Single-residue variants of a minibinder against a DUF4268 domain-containing protein

The target was a DUF4268 domain-containing protein from Flavobacteriaceae.

Target sequence: MFSKEESKNIREEFWTGFGKAYSKKWILYDTKMKELQLKFSFDNRTAKVSMDISSRDELIRAYYFEKITVLKTILHSEYLPDATFAESFLLPEGKTISSIFVELKNVNIHNKKHWPTVNKFFYYKMNQMEAFFLEYETYIND

Starting minibinder sequence: SRREQMKIELRAFRALRQAPELTDDVVREVIEVYEEFKARFGGRGMRDFLKTLLPFSKLSPGVSDEIIARVEQAVREA

Folding the sequences together gives this model.
């Protein structure tokens, strides 16, 4: 059991180490679209790579989600066969987003034995997610 | 307005998600969306309208063309 401060230090250690180990700079939130971000997340149960549509406007959120869903077969066949399309995804802070994501279950950020596997998962899956986004961003943002 | 275009396009995206199985209800909805778009934003043919909603660069062009052909055939038969 880790204190709040110990937990924060362990999480910061993970992210700092991941950033240093992989000197690649993904676009993440630096898309040309304010509504759409590429994200990593890692908690006590899962690691996730996602393309999130975070607009508070339900119309905008639905529009981009459906437009990307037109590309589902291509995403699955050429980039991420295991991607999940979630039109409604409730974040812990109570905000609803739309998300296209891949996840690695049964990993815990506080268990350093999981870190090598999660690092490889993040690197490979985000490279594929970013490649998909960059290839189709003109269509998505049209 | 752009927001109004998005509303109409969203209806079309949702209707086309059911391809390749184009039921009479899907075809009817696509036709209604096209007619509304044309009335509000100017005349484009059905084929050109559908092409703006479907990706075409770097995709499998045959899949996109197949979906368009199925909608056009269903419209002709209706």
């Amino acid at each position: 059991m880790f204190s709040k401060e110990e937990s924060k230090n362990i999480r910061e250690e993970f992210w700092t180490g991941f950033g240093k180990a992989y000197s690649k700079k993904w676009i993440l939130y630096d898309t040309k679209m304010k509504e759409l971000q590429l994200k990593f997340s890692f908690d006590n149960r899962t690691a996730k790579v996602s393309m999130d549509i975070s607009s508070r406007d339900e119309l905008i959120r639905a529009y981009y989600f459906e437009k990307i869903t037109v590309l589902k077969t291509i995403l699955h066949s050429e980039y991420l066969p295991d991607a999940t399309f979630a039109e409604s995804f409730l974040l812990p802070e109570g905000k609803t987003i739309s998300s296209i994501f891949v996840e690695l279950k049964n990993v815990n950020i506080h268990n350093k034995k999981h870190w090598p596997t999660v690092n490889k998962f993040f690197y490979y899956k985000m490279n594929q997610m970013e490649a998909f986004f960059l290839e189709y961003e003109t269509y998505i943002n049209d | 307005s752009r927001r109004e275009q998005m509303k109409i396009e969203l209806r079309a995206f949702r209707a086309l998600r059911q391809a390749p199985e184009l039921t009479d209800d899907v075809v009817r909805e696509v036709i209604e969306v096209y007619e509304e778009f044309k009335a509000r934003f100017g005349g484009r043919g059905m084929r050109d309208f559908l092409k703006t909603l479907l990706p075409f660069s770097k995709l499998s062009p045959g899949v996109s063309d197949e979906i368009i052909a199925r909608v056009e055939q269903a419209v002709r038969e209706a």

All structures and effects on binding described here were computational predictions, not measurements.

The first candidate, Arg3Met, was inferior by the score to the starting design, which remained the current lead. In binder helix 1, Arg3 had formed a salt bridge with target Asp57 and rested against target Leu59. With methionine, the binder could not be placed reliably on the target. Methionine is long but uncharged, so the ion pair may have helped anchor this end of the helix.

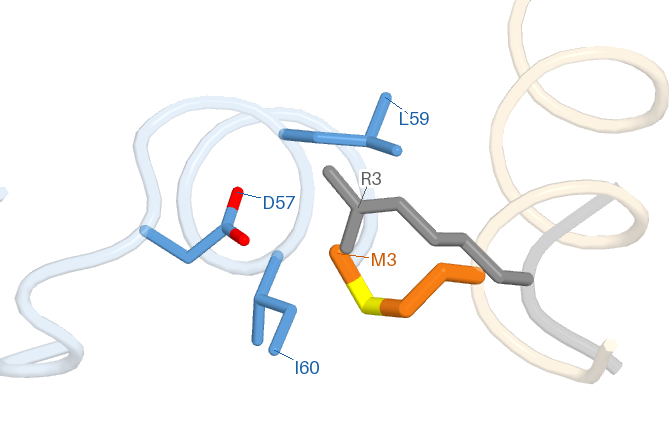
Arg3Met beside target Asp57, Leu59 and Ile60, with the old side chain in gray, the new one in orange and target residues in blue. Each close-up shows one of several predicted models, with close polar atoms joined by dashes; the text goes by what most predictions agree on, which may be fewer bonds.

Glu9Ala, also in helix 1, was inferior to the current lead as well. The glutamate had lain against target Tyr63 and hydrogen-bonded to it, whereas the alanine variant had no dependable docked arrangement. A methyl group was probably too small to reach the tyrosine.

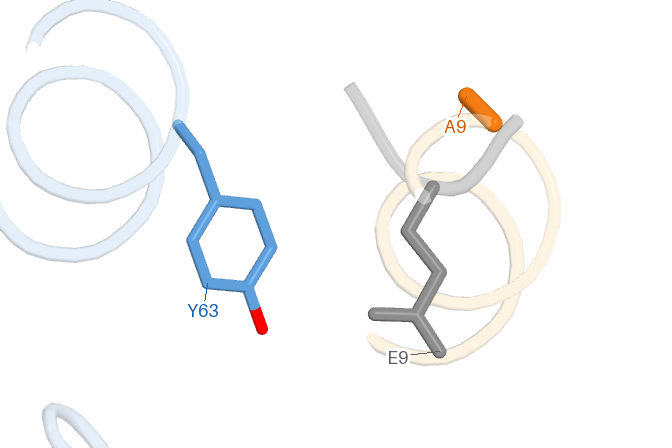
Glu9Ala beside target Tyr63.

Arg17Met scored about level with the current lead and was not retained. This helix 1 position gave up its packing and salt bridge with target Glu66 and met target Val70 instead. Contacts of binder Met6 with target Ile60 and binder Leu59 with target Leu71 also lapsed. The new nonpolar contact may have roughly offset these losses.

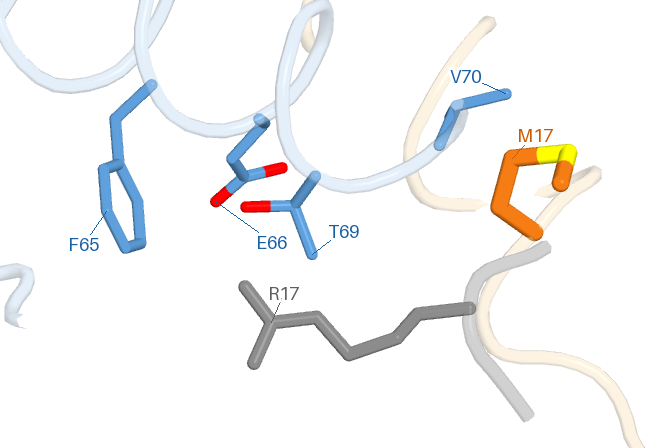
Arg17Met with target Phe65, Glu66, Thr69 and Val70.

Thr52Val, in helix 3, was far superior by the score and became the current lead. Threonine had made no persistent contact with the target, but valine settled against target Leu71 and Tyr139. The binder shifted, bringing its Leu16 onto target Val70 and its Asp48 onto target Tyr139, near the like charge of target Asp142. Meanwhile, binder Arg14, Pro55 and Leu59 parted from target Glu87, Tyr139 and Leu71, respectively. Exchanging a hydroxyl for a methyl group at nearly constant size probably suited this hydrophobic patch. All later candidates carried Val52.

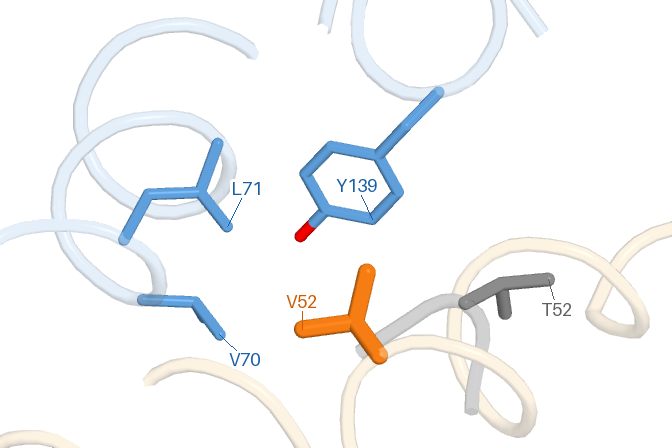
Thr52Val with target Val70, Leu71 and Tyr139, the old binder superimposed on the new pose.

Against this new lead, Arg14Leu in helix 1 was far inferior. Leucine still touched target Glu66 but could not reproduce the arginine's salt bridge to it. Placing a nonpolar group where a positive one had adjoined an acidic surface was a plausible cause.

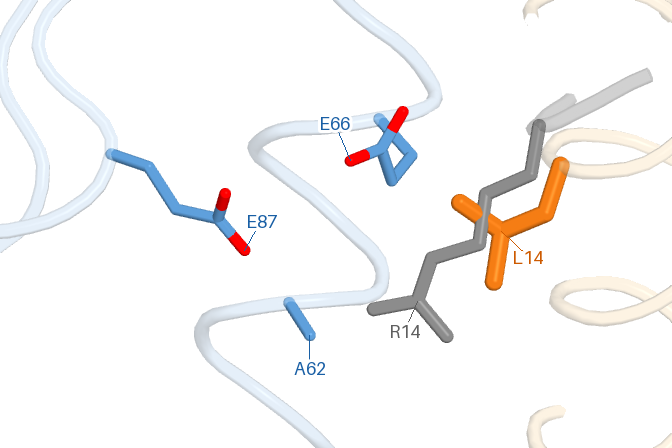
Arg14Leu with target Ala62, Glu66 and Glu87.

Glu9Ile proved greatly inferior by the score. Isoleucine stayed against target Tyr63 without the hydrogen bond. Binder Arg14 regained its salt bridge to target Glu87, but binder Phe13, Leu16 and Phe49 lost contact with target Tyr63, Val70 and Tyr139, respectively. The branched, nonpolar side chain seemed to disturb packing well beyond its own site.

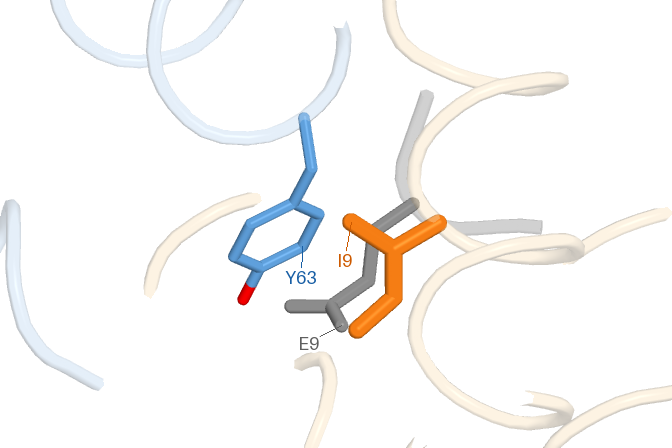
Glu9Ile beside target Tyr63.

The helix 3 swap Asp48Phe was far inferior to the current lead. Aspartate had touched target Tyr139 and Asp142, while phenylalanine touched only the tyrosine. Removing an apparent charge repulsion therefore brought no net benefit, and the contacts did not readily explain so large a decline.

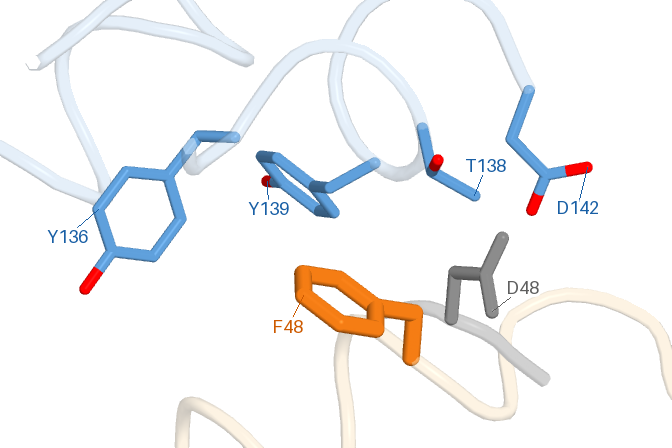
Asp48Phe with target Tyr136, Thr138, Tyr139 and Asp142.

Phe13Ile gave a much inferior candidate. From helix 1, the phenylalanine ring had spanned target Tyr63, Glu66, Lys67 and Val70, and isoleucine kept all but Val70. Binder Arg17 picked up that valine, but binder Leu16 and Phe56 lost it, and binder Val52 left target Leu71. The ring's reach apparently supported the surrounding hydrophobic cluster.

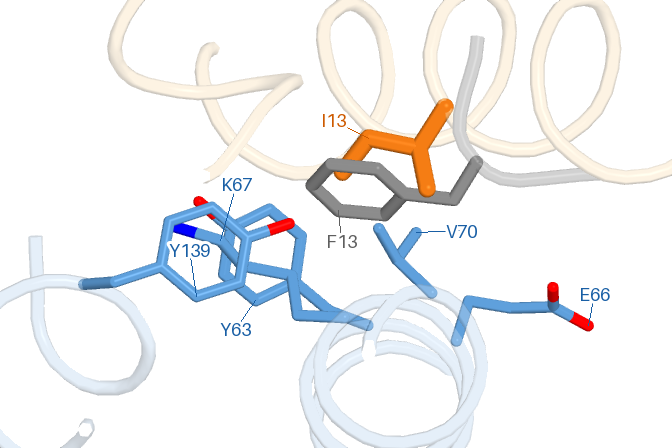
Phe13Ile among target Tyr63, Glu66, Lys67, Val70 and Tyr139.

At the same position, Phe13Asn was also far inferior by the score. The ring's broad contacts gave way to a complex that could not be modelled with confidence. A short, polar amide was presumably a poor substitute for a large nonpolar surface.

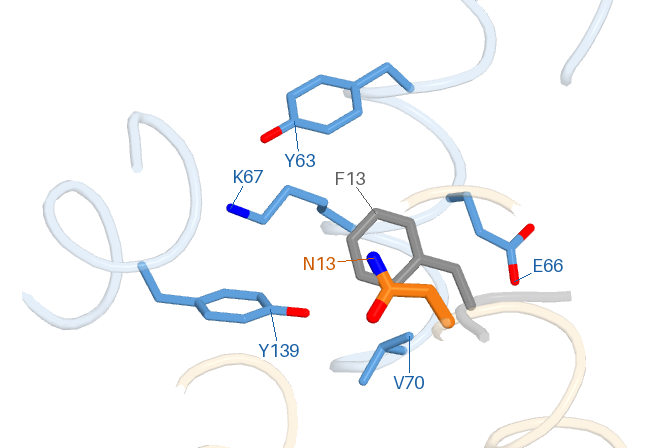
Phe13Asn among target Tyr63, Glu66, Lys67, Val70 and Tyr139.

Glu9Gln was comparable to the current lead, which stayed unchanged. Glutamine preserved the packing against target Tyr63 but not the hydrogen bond. Because it closely matches glutamate in shape, the result suggested that a polar side chain of this length mattered more than the charge or the bond itself.

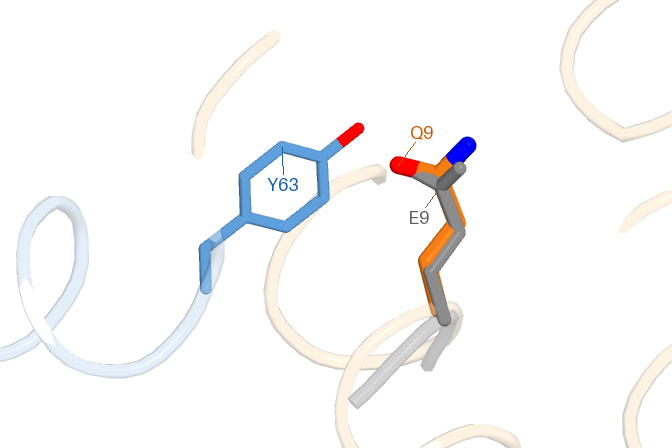
Glu9Gln beside target Tyr63.

By the score, Phe49Tyr in helix 3 was far inferior. Phenylalanine had contacted both target Val70 and Tyr139, whereas the new tyrosine retained only the latter. The added hydroxyl may have been hard to accommodate in nonpolar surroundings, displacing the ring from the valine.

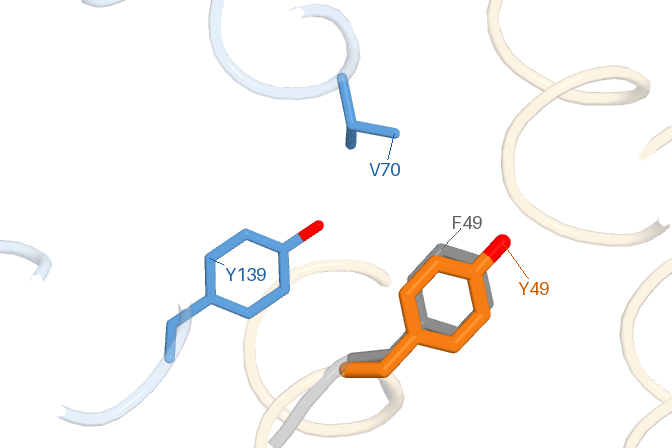
Phe49Tyr with target Val70 and Tyr139.

Leu10Val, in helix 1, was greatly inferior to the current lead. Leucine had reached target Ala62 and Glu66, but valine lay against target Tyr63 instead, and binder Glu9 lost its hydrogen bond to that tyrosine. Valine is shorter and branches nearer the backbone, so it probably could not fill the same space.

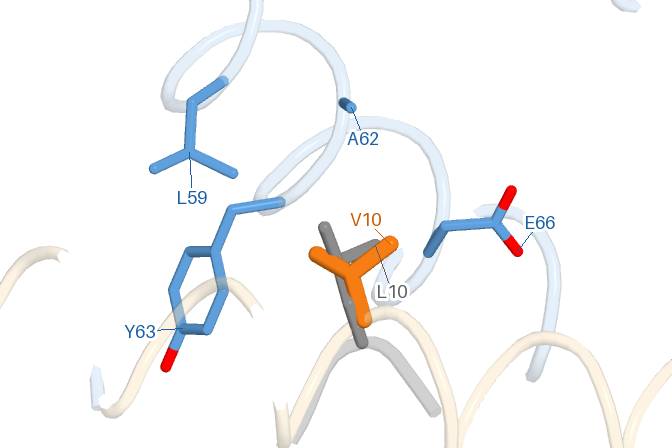
Leu10Val with target Leu59, Ala62, Tyr63 and Glu66.

The candidate carrying Glu9Asp was far inferior by the score. Aspartate touched target Tyr63 without hydrogen-bonding to it, and binder Arg14 recovered its salt bridge with target Glu87. Glutamine had lost the same hydrogen bond at no evident cost, making the shorter side chain the likelier explanation.

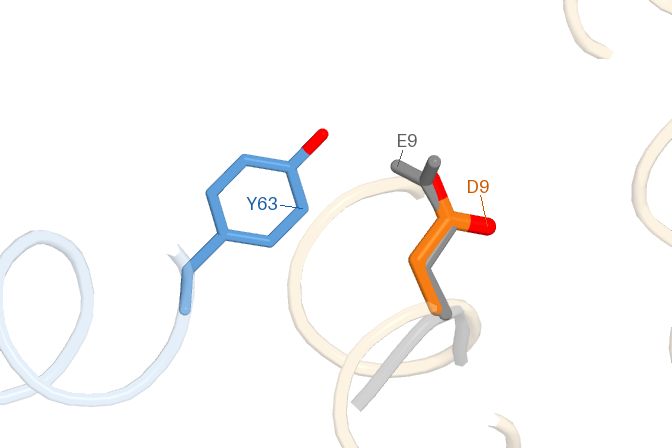
Glu9Asp beside target Tyr63.

Phe13Met was likewise much inferior. Methionine maintained the contacts with target Tyr63, Glu66 and Lys67 but missed target Val70, and the binder moved. Binder Leu16 left target Val70, and binder Asp48 drew away from target Tyr139 and the charge of target Asp142. Several starting contacts returned: binder Arg14 paired with target Glu87, and binder Pro55 and the Leu53 backbone engaged target Tyr139. A flexible hydrophobic chain seemed unable to hold the arrangement that the aromatic ring supported.

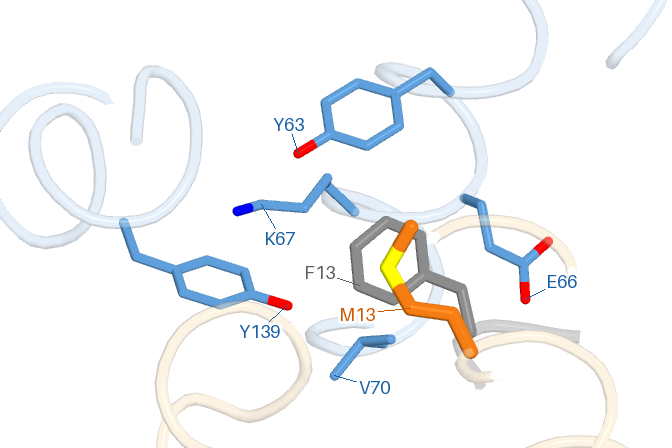
Phe13Met among target Tyr63, Glu66, Lys67, Val70 and Tyr139.

Met6Ile, in helix 1, was far inferior to the current lead. Methionine had rested on target Ile60 and Tyr63, whereas isoleucine kept the tyrosine but met target Leu59 in place of Ile60. Binder Phe56 also parted from target Val70. The shorter, branched side chain may have fitted this site less well and unsettled the packing farther along.

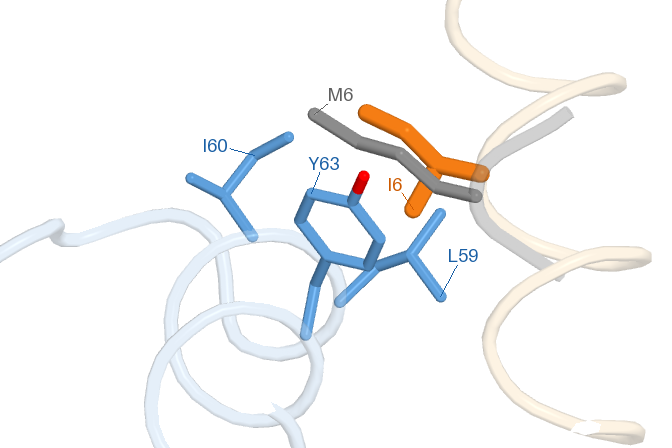
Met6Ile with target Leu59, Ile60 and Tyr63.

Arg17Thr was superior by the score and was carried forward in the current lead. Arginine had lain along target Glu66 and Thr69, forming a salt bridge with the former. Threonine instead hydrogen-bonded to target Glu66 and fitted against target Thr69 and Val70. Its hydroxyl and methyl groups plausibly suited this boundary between polar and nonpolar surface. Binder Arg14 also lost its salt bridge to target Glu66, suggesting that the loss of that bridge alone might not account for the Arg14Leu result.

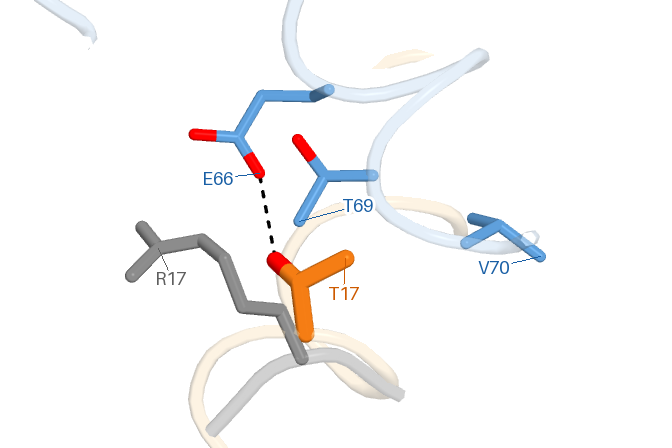
Arg17Thr with target Glu66, Thr69 and Val70.

Pro55Leu, in helix 3, was on a par with the current lead and was not retained. Proline had made no lasting contact with the target in this lead, and leucine only grazed target Ile74. So marginal a contact probably buried too little surface to matter.

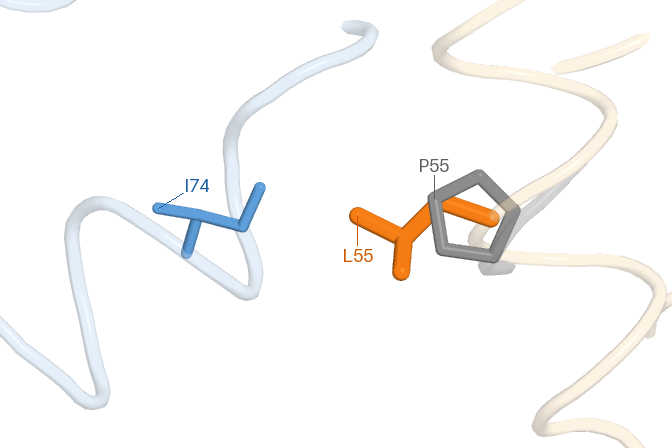
Pro55Leu beside target Ile74.

The best design overall carried Arg17Thr + Thr52Val. It was far superior to the starting design by the score, and its interface was predicted with confidence.

Final minibinder sequence: SRREQMKIELRAFRALTQAPELTDDVVREVIEVYEEFKARFGGRGMRDFLKVLLPFSKLSPGVSDEIIARVEQAVREA

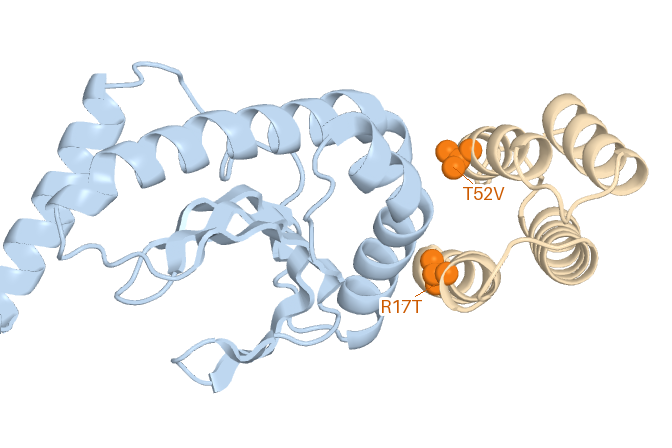
The whole final complex, with the target in pale blue, the binder in pale orange and the side chains changed by Arg17Thr + Thr52Val as orange spheres.

Overall, the predictions favored a binder that covered the hydrophobic patch around target Val70, Leu71 and Tyr139 with closely fitting nonpolar side chains. This meant phenylalanine at binder positions 13 and 49 and valine at 52, with Leu16 and Phe56 packed alongside. Along binder helix 1, they favored arginine at 3 facing target Asp57, methionine at 6 and glutamate or glutamine at 9 against target Tyr63, and leucine at 10 against target Ala62 and Glu66. Arginine at 14 and a small, hydrogen-bonding threonine at 17 suited the surface around target Glu66. The predictions disfavored giving up the ring at binder position 13, hydroxyl groups at 49 or 52, and shorter or beta-branched side chains at 6, 9 and 10. They also disfavored the nonpolar replacements tried for the charged residues at 3, 14 and 48, even where the swap removed an apparent repulsion.